Researcher: The target is a nuclear transport factor 2 family protein from Dyella.

Target sequence: MDAEIALPLLETYAAAWSEPDSVKRLKMLEATWVADGTYYDPHVEVVGHQALADYMQGFQGNVPGGHFVYTTKPDGHHNFFRTHWKLLNEAKATLHVGTSFVQFTEEGRIARVTGFFGEPAAA

Starting binder: LLEEAFKIANSYSGAVKRELYAVLMRVAFAPELEEEAKRELNEILERLKEFVKKNPGDPEALRKKARESYAEVDRVIKEAVRRQ

The two are predicted to dock like this:
Amino acid sequence: MDAEIALPLLETYAAAWSEPDSVKRLKMLEATWVADGTYYDPHVEVVGHQALADYMQGFQGNVPGGHFVYTTKPDGHHNFFRTHWKLLNEAKATLHVGTSFVQFTEEGRIARVTGFFGEPAAA
Amino acid sequence: LLEEAFKIANSYSGAVKRELYAVLMRVAFAPELEEEAKRELNEILERLKEFVKKNPGDPEALRKKARESYAEVDRVIKEAVRRQ
Repeated sequence: MDAEIALPLLETYAAAWSEPDSVKRLKMLEATWVADGTYYDPHVEVVGHQALADYMQGFQGNVPGGHFVYTTKPDGHHNFFRTHWKLLNEAKATLHVGTSFVQFTEEGRIARVTGFFGEPAAA
Repeated sequence: LLEEAFKIANSYSGAVKRELYAVLMRVAFAPELEEEAKRELNEILERLKEFVKKNPGDPEALRKKARESYAEVDRVIKEAVRRQ
């Protein structure tokens, strides 16, 4: 999958984390994810558009004004991409960083995101 | 409260930073909780912030407090979810 095709989908997905309108947020996920796509972070496994939209609502309540930006150009091979991101507050100060791995279907929709929080530990 | 705690954690490095962040990210990604549980989480975060401010040069104490705070946060969230 070409990075030029993947990047708009990844940006729309990232923007959903800070979209306050629940109807619009769900539509953003429907446009970018397969219906049975699975989101992972260290604490949860979340399946499907509505469940992920609800999880994002919880995040917005916990981190008002929080939003994500990519800090590197996402790159990948086959249908797998790696992304690096910052969690920013409303004033654009960095709250945290992380890495997420994304798997696309052959049809160009997100099937899986696996998130890791923070910088890797040094060897 | 959480945002202020992130700023404090950002001033550290290494294992201390990672362990402080683990607490904060557990709270940041908590599901929607009832008010009693939210209040308990805020109390845990306030105690952690006060401890960090009073012990800035003691990385082992900070790491221990961070791990204890994580366990408290994790317990509060899991119990609240079970009730809901």

Modeller: Every structure and effect discussed here comes from computational prediction, not measurement.

Researcher: Is F6L/K7R/A30L an upgrade on the starting binder?

Modeller: No, a predicted downgrade. In the binder's first helix, F6 rests against the target's L95 and H96, while K7 grazes target N89. Binder A30, in a loop, hydrogen-bonds through its backbone to target N62. The variant has no reliable pose, so its contacts cannot show which change hurts. The starting design remains the incumbent.

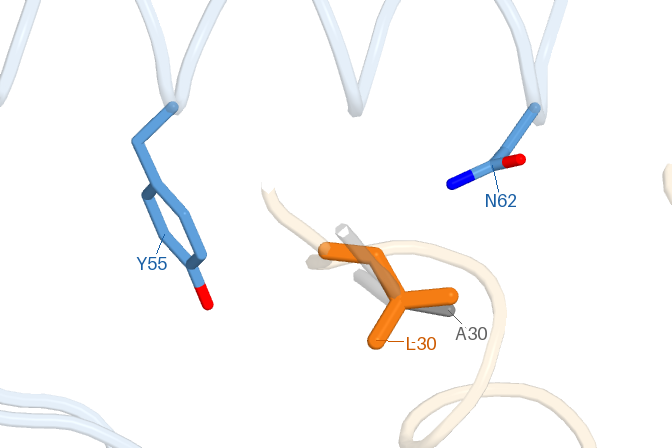
A30L near target Y55 and N62, with the old side chain gray, the new one orange and target residues blue. Here and below, any dashes link polar atoms that lie close in one sampled model; the text counts only contacts that most of the models share.

Researcher: Is complex formation favoured or disfavoured by F6L alone?

Modeller: Neither; it is predicted to be about the same, and the incumbent stays. Leucine keeps a hydrophobic side chain where the ring met target L95 and H96, though its placement is uncertain. This suggests that the previous loss involves K7R, A30L or the combination.

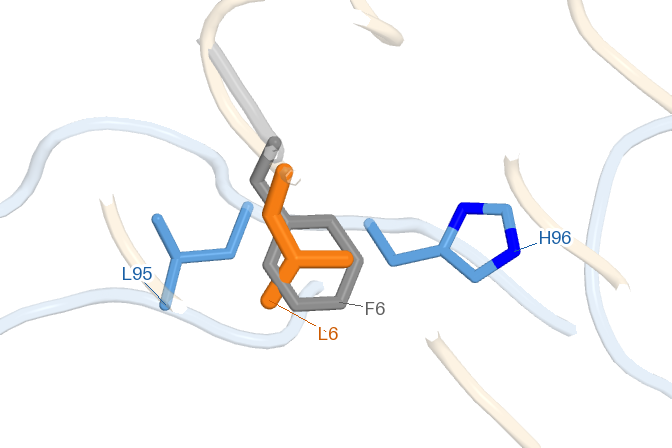
F6L beside target L95 and H96.

Researcher: Does E3A strengthen binding?

Modeller: No, predicted binding stays about the same. Binder E3, in the first helix, lies against target N89 and hydrogen-bonds to it. Alanine gives up both interactions and only brushes target L95. That hydrogen bond seems to be worth little, perhaps because water is an equally good partner. The incumbent keeps E3.

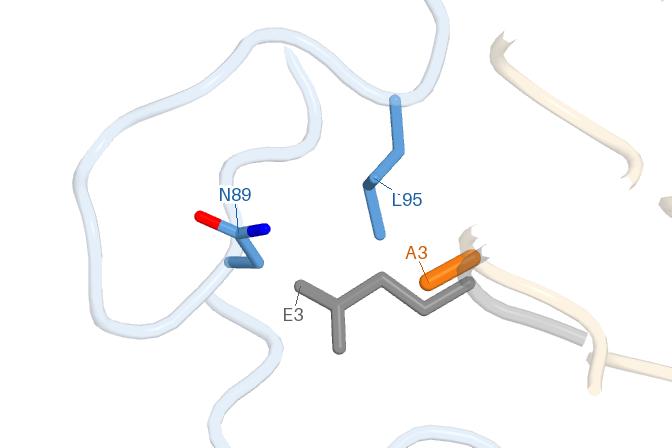
E3A with target N89 and L95.

Researcher: Does binding survive F29A intact?

Modeller: No, it probably weakens, though the prediction leaves some doubt. Binder F29, at the end of the second helix, nestles among the target's W17, Y55, F59 and F117. A methyl group cannot fill that aromatic pocket, which may be why the variant finds no dependable pose. F29 stays.

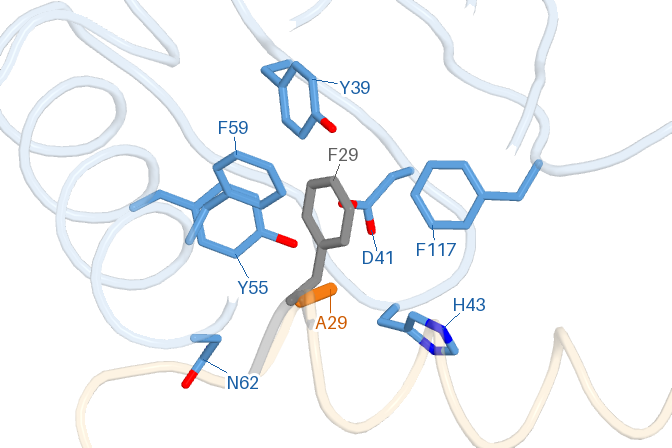
F29A overlaid on the incumbent's pose, among target residues including Y55, F59 and F117.

Researcher: Does the K7L variant bind more tightly than the incumbent?

Modeller: Yes, it is predicted to bind far more tightly. The lysine in the binder's first helix hardly reached target N89, whereas leucine settles against L95 on a target strand. The likely benefit is that a flexible, charged side chain gives way to one that can bury a hydrophobic surface. K7L is carried forward in the new incumbent.

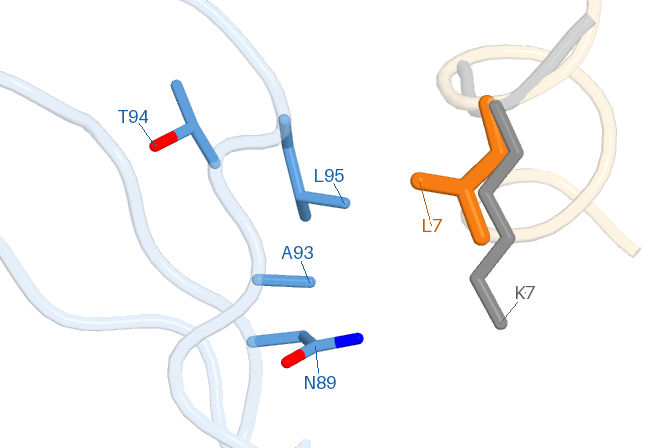
K7L near target N89, A93, T94 and L95.

Researcher: Where does A28K/F29Y/E32Q stand relative to the incumbent?

Modeller: Far behind in the predictions, and none of it is kept. In the incumbent, the backbone of binder A28 hydrogen-bonds to target N62, F29 fills the aromatic pocket, and loop residue E32 hydrogen-bonds to target Q57. The variant cannot be placed with confidence. A long, charged lysine or a buried tyrosine hydroxyl could be costly here, but neither is tested alone.

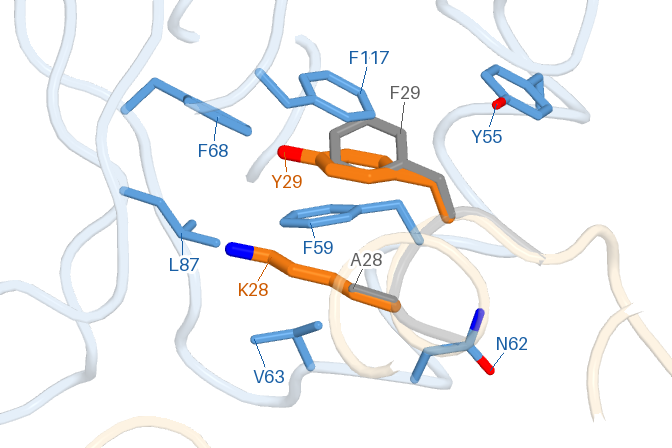
F29Y and A28K overlaid on the incumbent's pose, near target Y55, F59, N62 and V63.

Researcher: Is L7F/M25W/A28F an upgrade?

Modeller: No, a large predicted downgrade. Binder L7 contacts target L95, M25 in the second helix lies against target H96 and F117, and A28 sits by target N62. All three become bulkier aromatics, and no convincing pose emerges. Crowding is a plausible cause, though it cannot be pinned on one position. The incumbent stands.

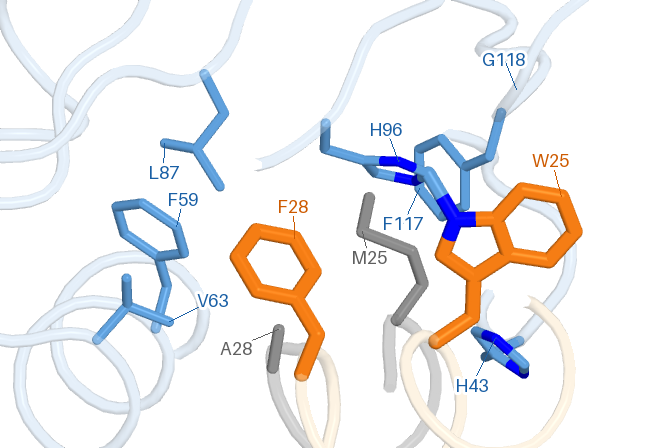
M25W and A28F near target F59, V63, H96 and F117.

Researcher: Is complex formation favoured or disfavoured by V27S/E32T/Y70T?

Modeller: Disfavoured, according to the model, so these changes are dropped. Serine at binder position 27 preserves the backbone hydrogen bond to target N62. However, T32 loses the bond to target Q57 and only skims target G58, while T70, in the fourth helix, loses the tyrosine's contact with target H43. Binder L2 gains a contact with target N62, apparently too little to compensate.

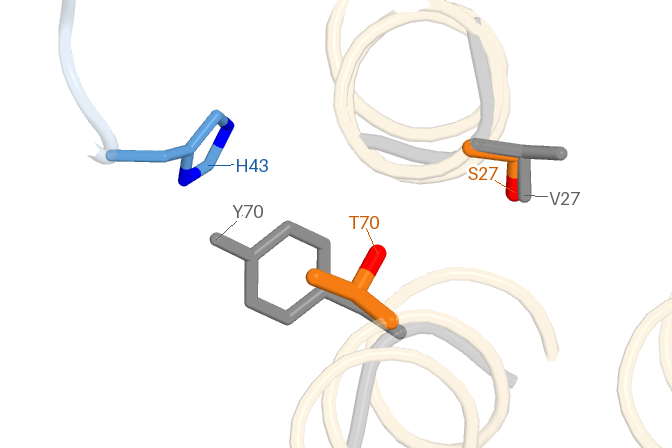
V27S and Y70T, with target H43.

Researcher: Does E32Q/K49L/Y70F strengthen binding?

Modeller: Yes, it strengthens predicted binding, and all three changes enter the incumbent. Binder Q32 trades the hydrogen bond to target Q57 for a snug contact with target G58. F70 still meets target H43, so that contact needs no hydroxyl. Position 49, in the binder's third helix, has no lasting target contact before or after, although leucine might steady the fold. The credit belongs to the set.

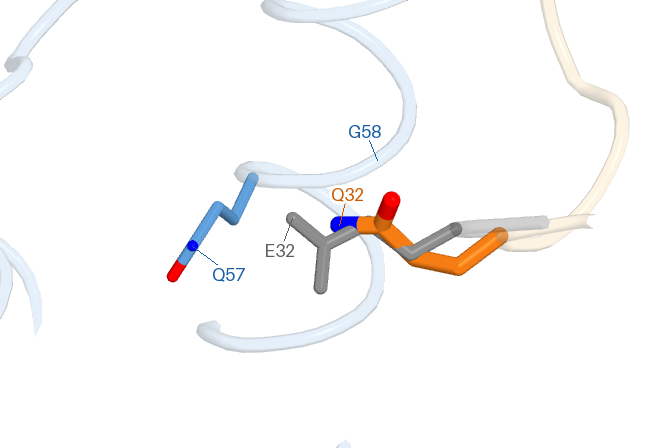
E32Q beside target Q57 and G58.

Researcher: Does binding survive E3D/R18L/A28T intact?

Modeller: No, it weakens sharply in the model. Binder D3 keeps the interactions with target N89, but L18, in the second helix, loses the arginine's contact with target A121. T28 retains the backbone bond to target N62 and adds contacts with target F59 and V63. Binder F29 and Q32 also gain contacts, yet binder L7 and Y21 both let go of target L95. The larger residue at 28 may shift the binder off that strand. The incumbent is unchanged.

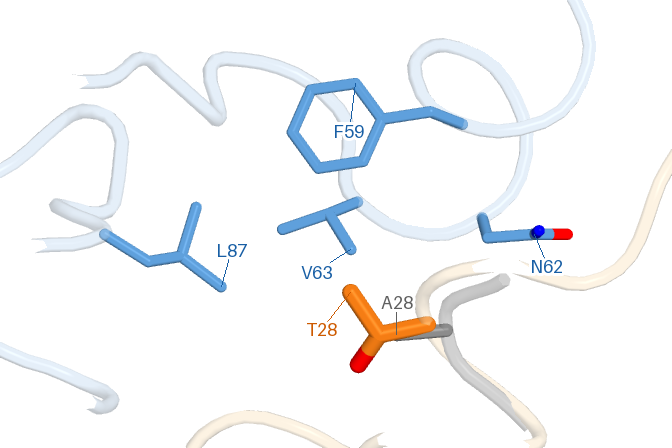
A28T among target F59, N62, V63 and L87.

Researcher: Does the E40Q variant bind more tightly than the incumbent?

Modeller: No, predicted binding is essentially unchanged. Position 40, in the binder's third helix, makes no persistent target contact with either side chain, so removing its charge has little to act on. Binder Q32 slips away from target G58 at no evident cost. E40 stays.

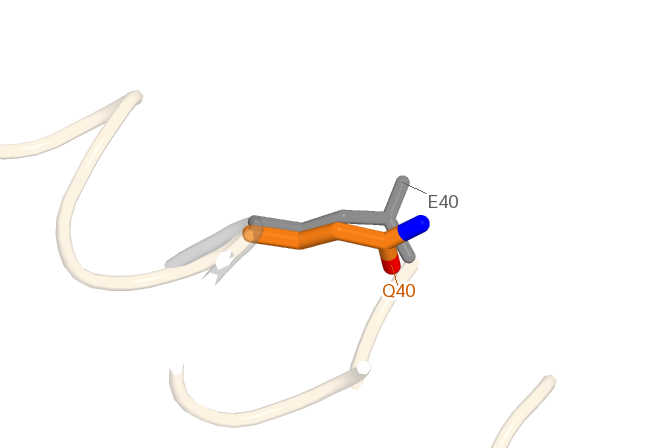
E40Q, with no target residue close enough to be drawn.

Researcher: Where does V27A/A28G/A30H stand relative to the incumbent?

Modeller: Far behind, as modelled, and it is set aside. All three binder positions hydrogen-bond to target N62 through their backbone, where the second helix runs into a loop. The variant has no trustworthy pose. Backbone bonds still depend on local shape, so a flexible glycine might loosen this turn, or histidine might crowd it.

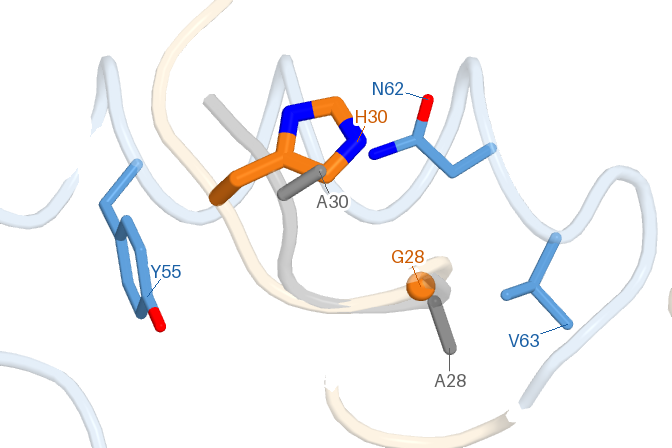
A28G and A30H near target Y55, N62 and V63.

Researcher: Is F6W/Y21R/M25L an upgrade?

Modeller: No, more of a predicted sidegrade. Binder W6 spreads over target V63, L87, L95 and H96 and hydrogen-bonds to the L95 backbone. In the second helix, R21 gives up the tyrosine's packing and hydrogen bond with target L95, stays against target H96 and forms a salt bridge with target E119. Binder L25 keeps methionine's partners, and binder N10 gains hydrogen bonds to the backbone of target T94 and L95. The extra contacts bring no net benefit, so the incumbent stays.

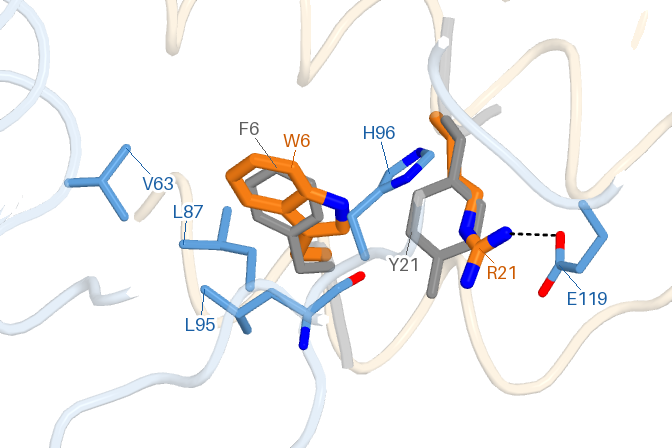
F6W and Y21R with target V63, L87, L95, H96 and E119.

Researcher: Is complex formation favoured or disfavoured by Y21S?

Modeller: Strongly favoured in the predictions, making this the new incumbent. Binder Y21 lay against target L95 and H96 and hydrogen-bonded to the L95 backbone, while serine only grazes H96. The gains lie elsewhere: binder N10 hydrogen-bonds to the backbone of target T94 and L95, and binder F29 reaches target F68. Removing the ring may let the binder seat better. The R21 variant also has those N10 bonds without improving, so they are no guarantee; its long arginine or its other changes may offset them.

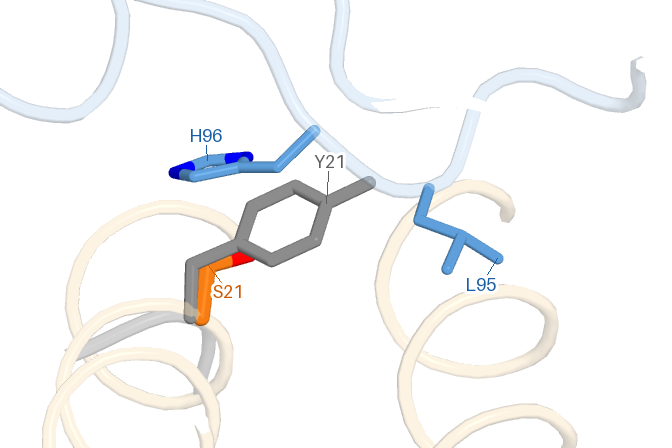
Y21S beside target L95 and H96.

Researcher: Does R18E strengthen binding?

Modeller: No, computed binding stays about the same. Binder R18 rests on A121 in the target's tail. Glutamate instead contacts target G118 and E119 and hydrogen-bonds to the E119 backbone, while binder S21 settles against target H96. Reversing the charge appears to exchange one modest set of contacts for another. The incumbent keeps R18.

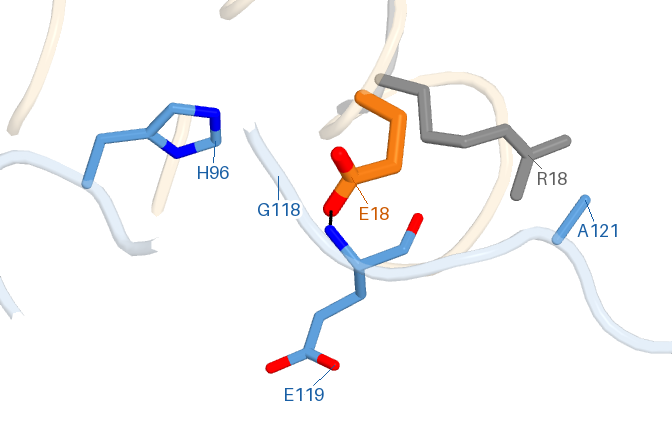
R18E near target H96, G118, E119 and A121.

Researcher: Does binding survive R18D/A28E/F29A intact?

Modeller: No, it is predicted to weaken greatly. Binder D18 has no stable target contact. E28 keeps the backbone bond to target N62, presses against target F59, V63 and H96, and hydrogen-bonds to H96, but brings a charge into largely hydrophobic surroundings. A29 touches only target H43, abandoning the aromatic pocket and a backbone bond to target Y55. Binder L7 also loses target L95. The emptied pocket fits the probable loss with F29A alone, though the other changes may contribute. None is kept.

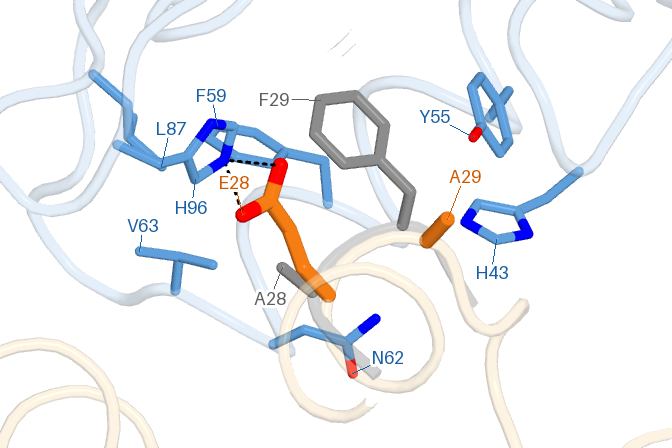
F29A and A28E among target residues including H43, Y55, F59, N62 and H96.

Researcher: Which design comes out best overall?

Modeller: The one carrying K7L/Y21S/E32Q/K49L/Y70F. It has a confident modelled interface and is predicted to bind far better than the start.

Final binder: LLEEAFLIANSYSGAVKRELSAVLMRVAFAPQLEEEAKRELNEILERLLEFVKKNPGDPEALRKKARESFAEVDRVIKEAVRRQ

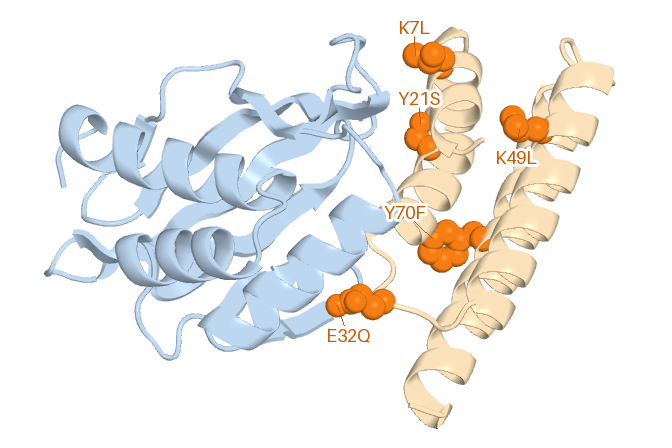
The whole final complex, with the target pale blue, the binder pale orange and side chains that differ from the start as orange spheres.

Researcher: What does this target want from a binder?

Modeller: The predictions favour phenylalanine at binder position 29, filling the pocket of target W17, Y55, F59, F68 and F117. Around it, the backbone of binder residues 27, 28 and 30 should hydrogen-bond to target N62.

Along the target's L95 strand, they favour leucine at binder position 7 and a small serine at 21, with binder N10 bonding to the target backbone. These are the clearest gains from single changes. Hydrophobic side chains at binder positions 6 and 25 cover target H96 and its neighbours, and an aromatic ring at 70 meets target H43. Q32 and L49 are supported only together with F70. Binder positions 3 and 40 tolerate the changes tried alone, and 18 accepts either charge as arginine or glutamate.

The predictions argue against emptying the aromatic pocket, pulling away from target L95 or reshaping the turn beside target N62. Every variant replacing binder A28 fares far worse, although always alongside other changes, so alanine is the cautious choice there.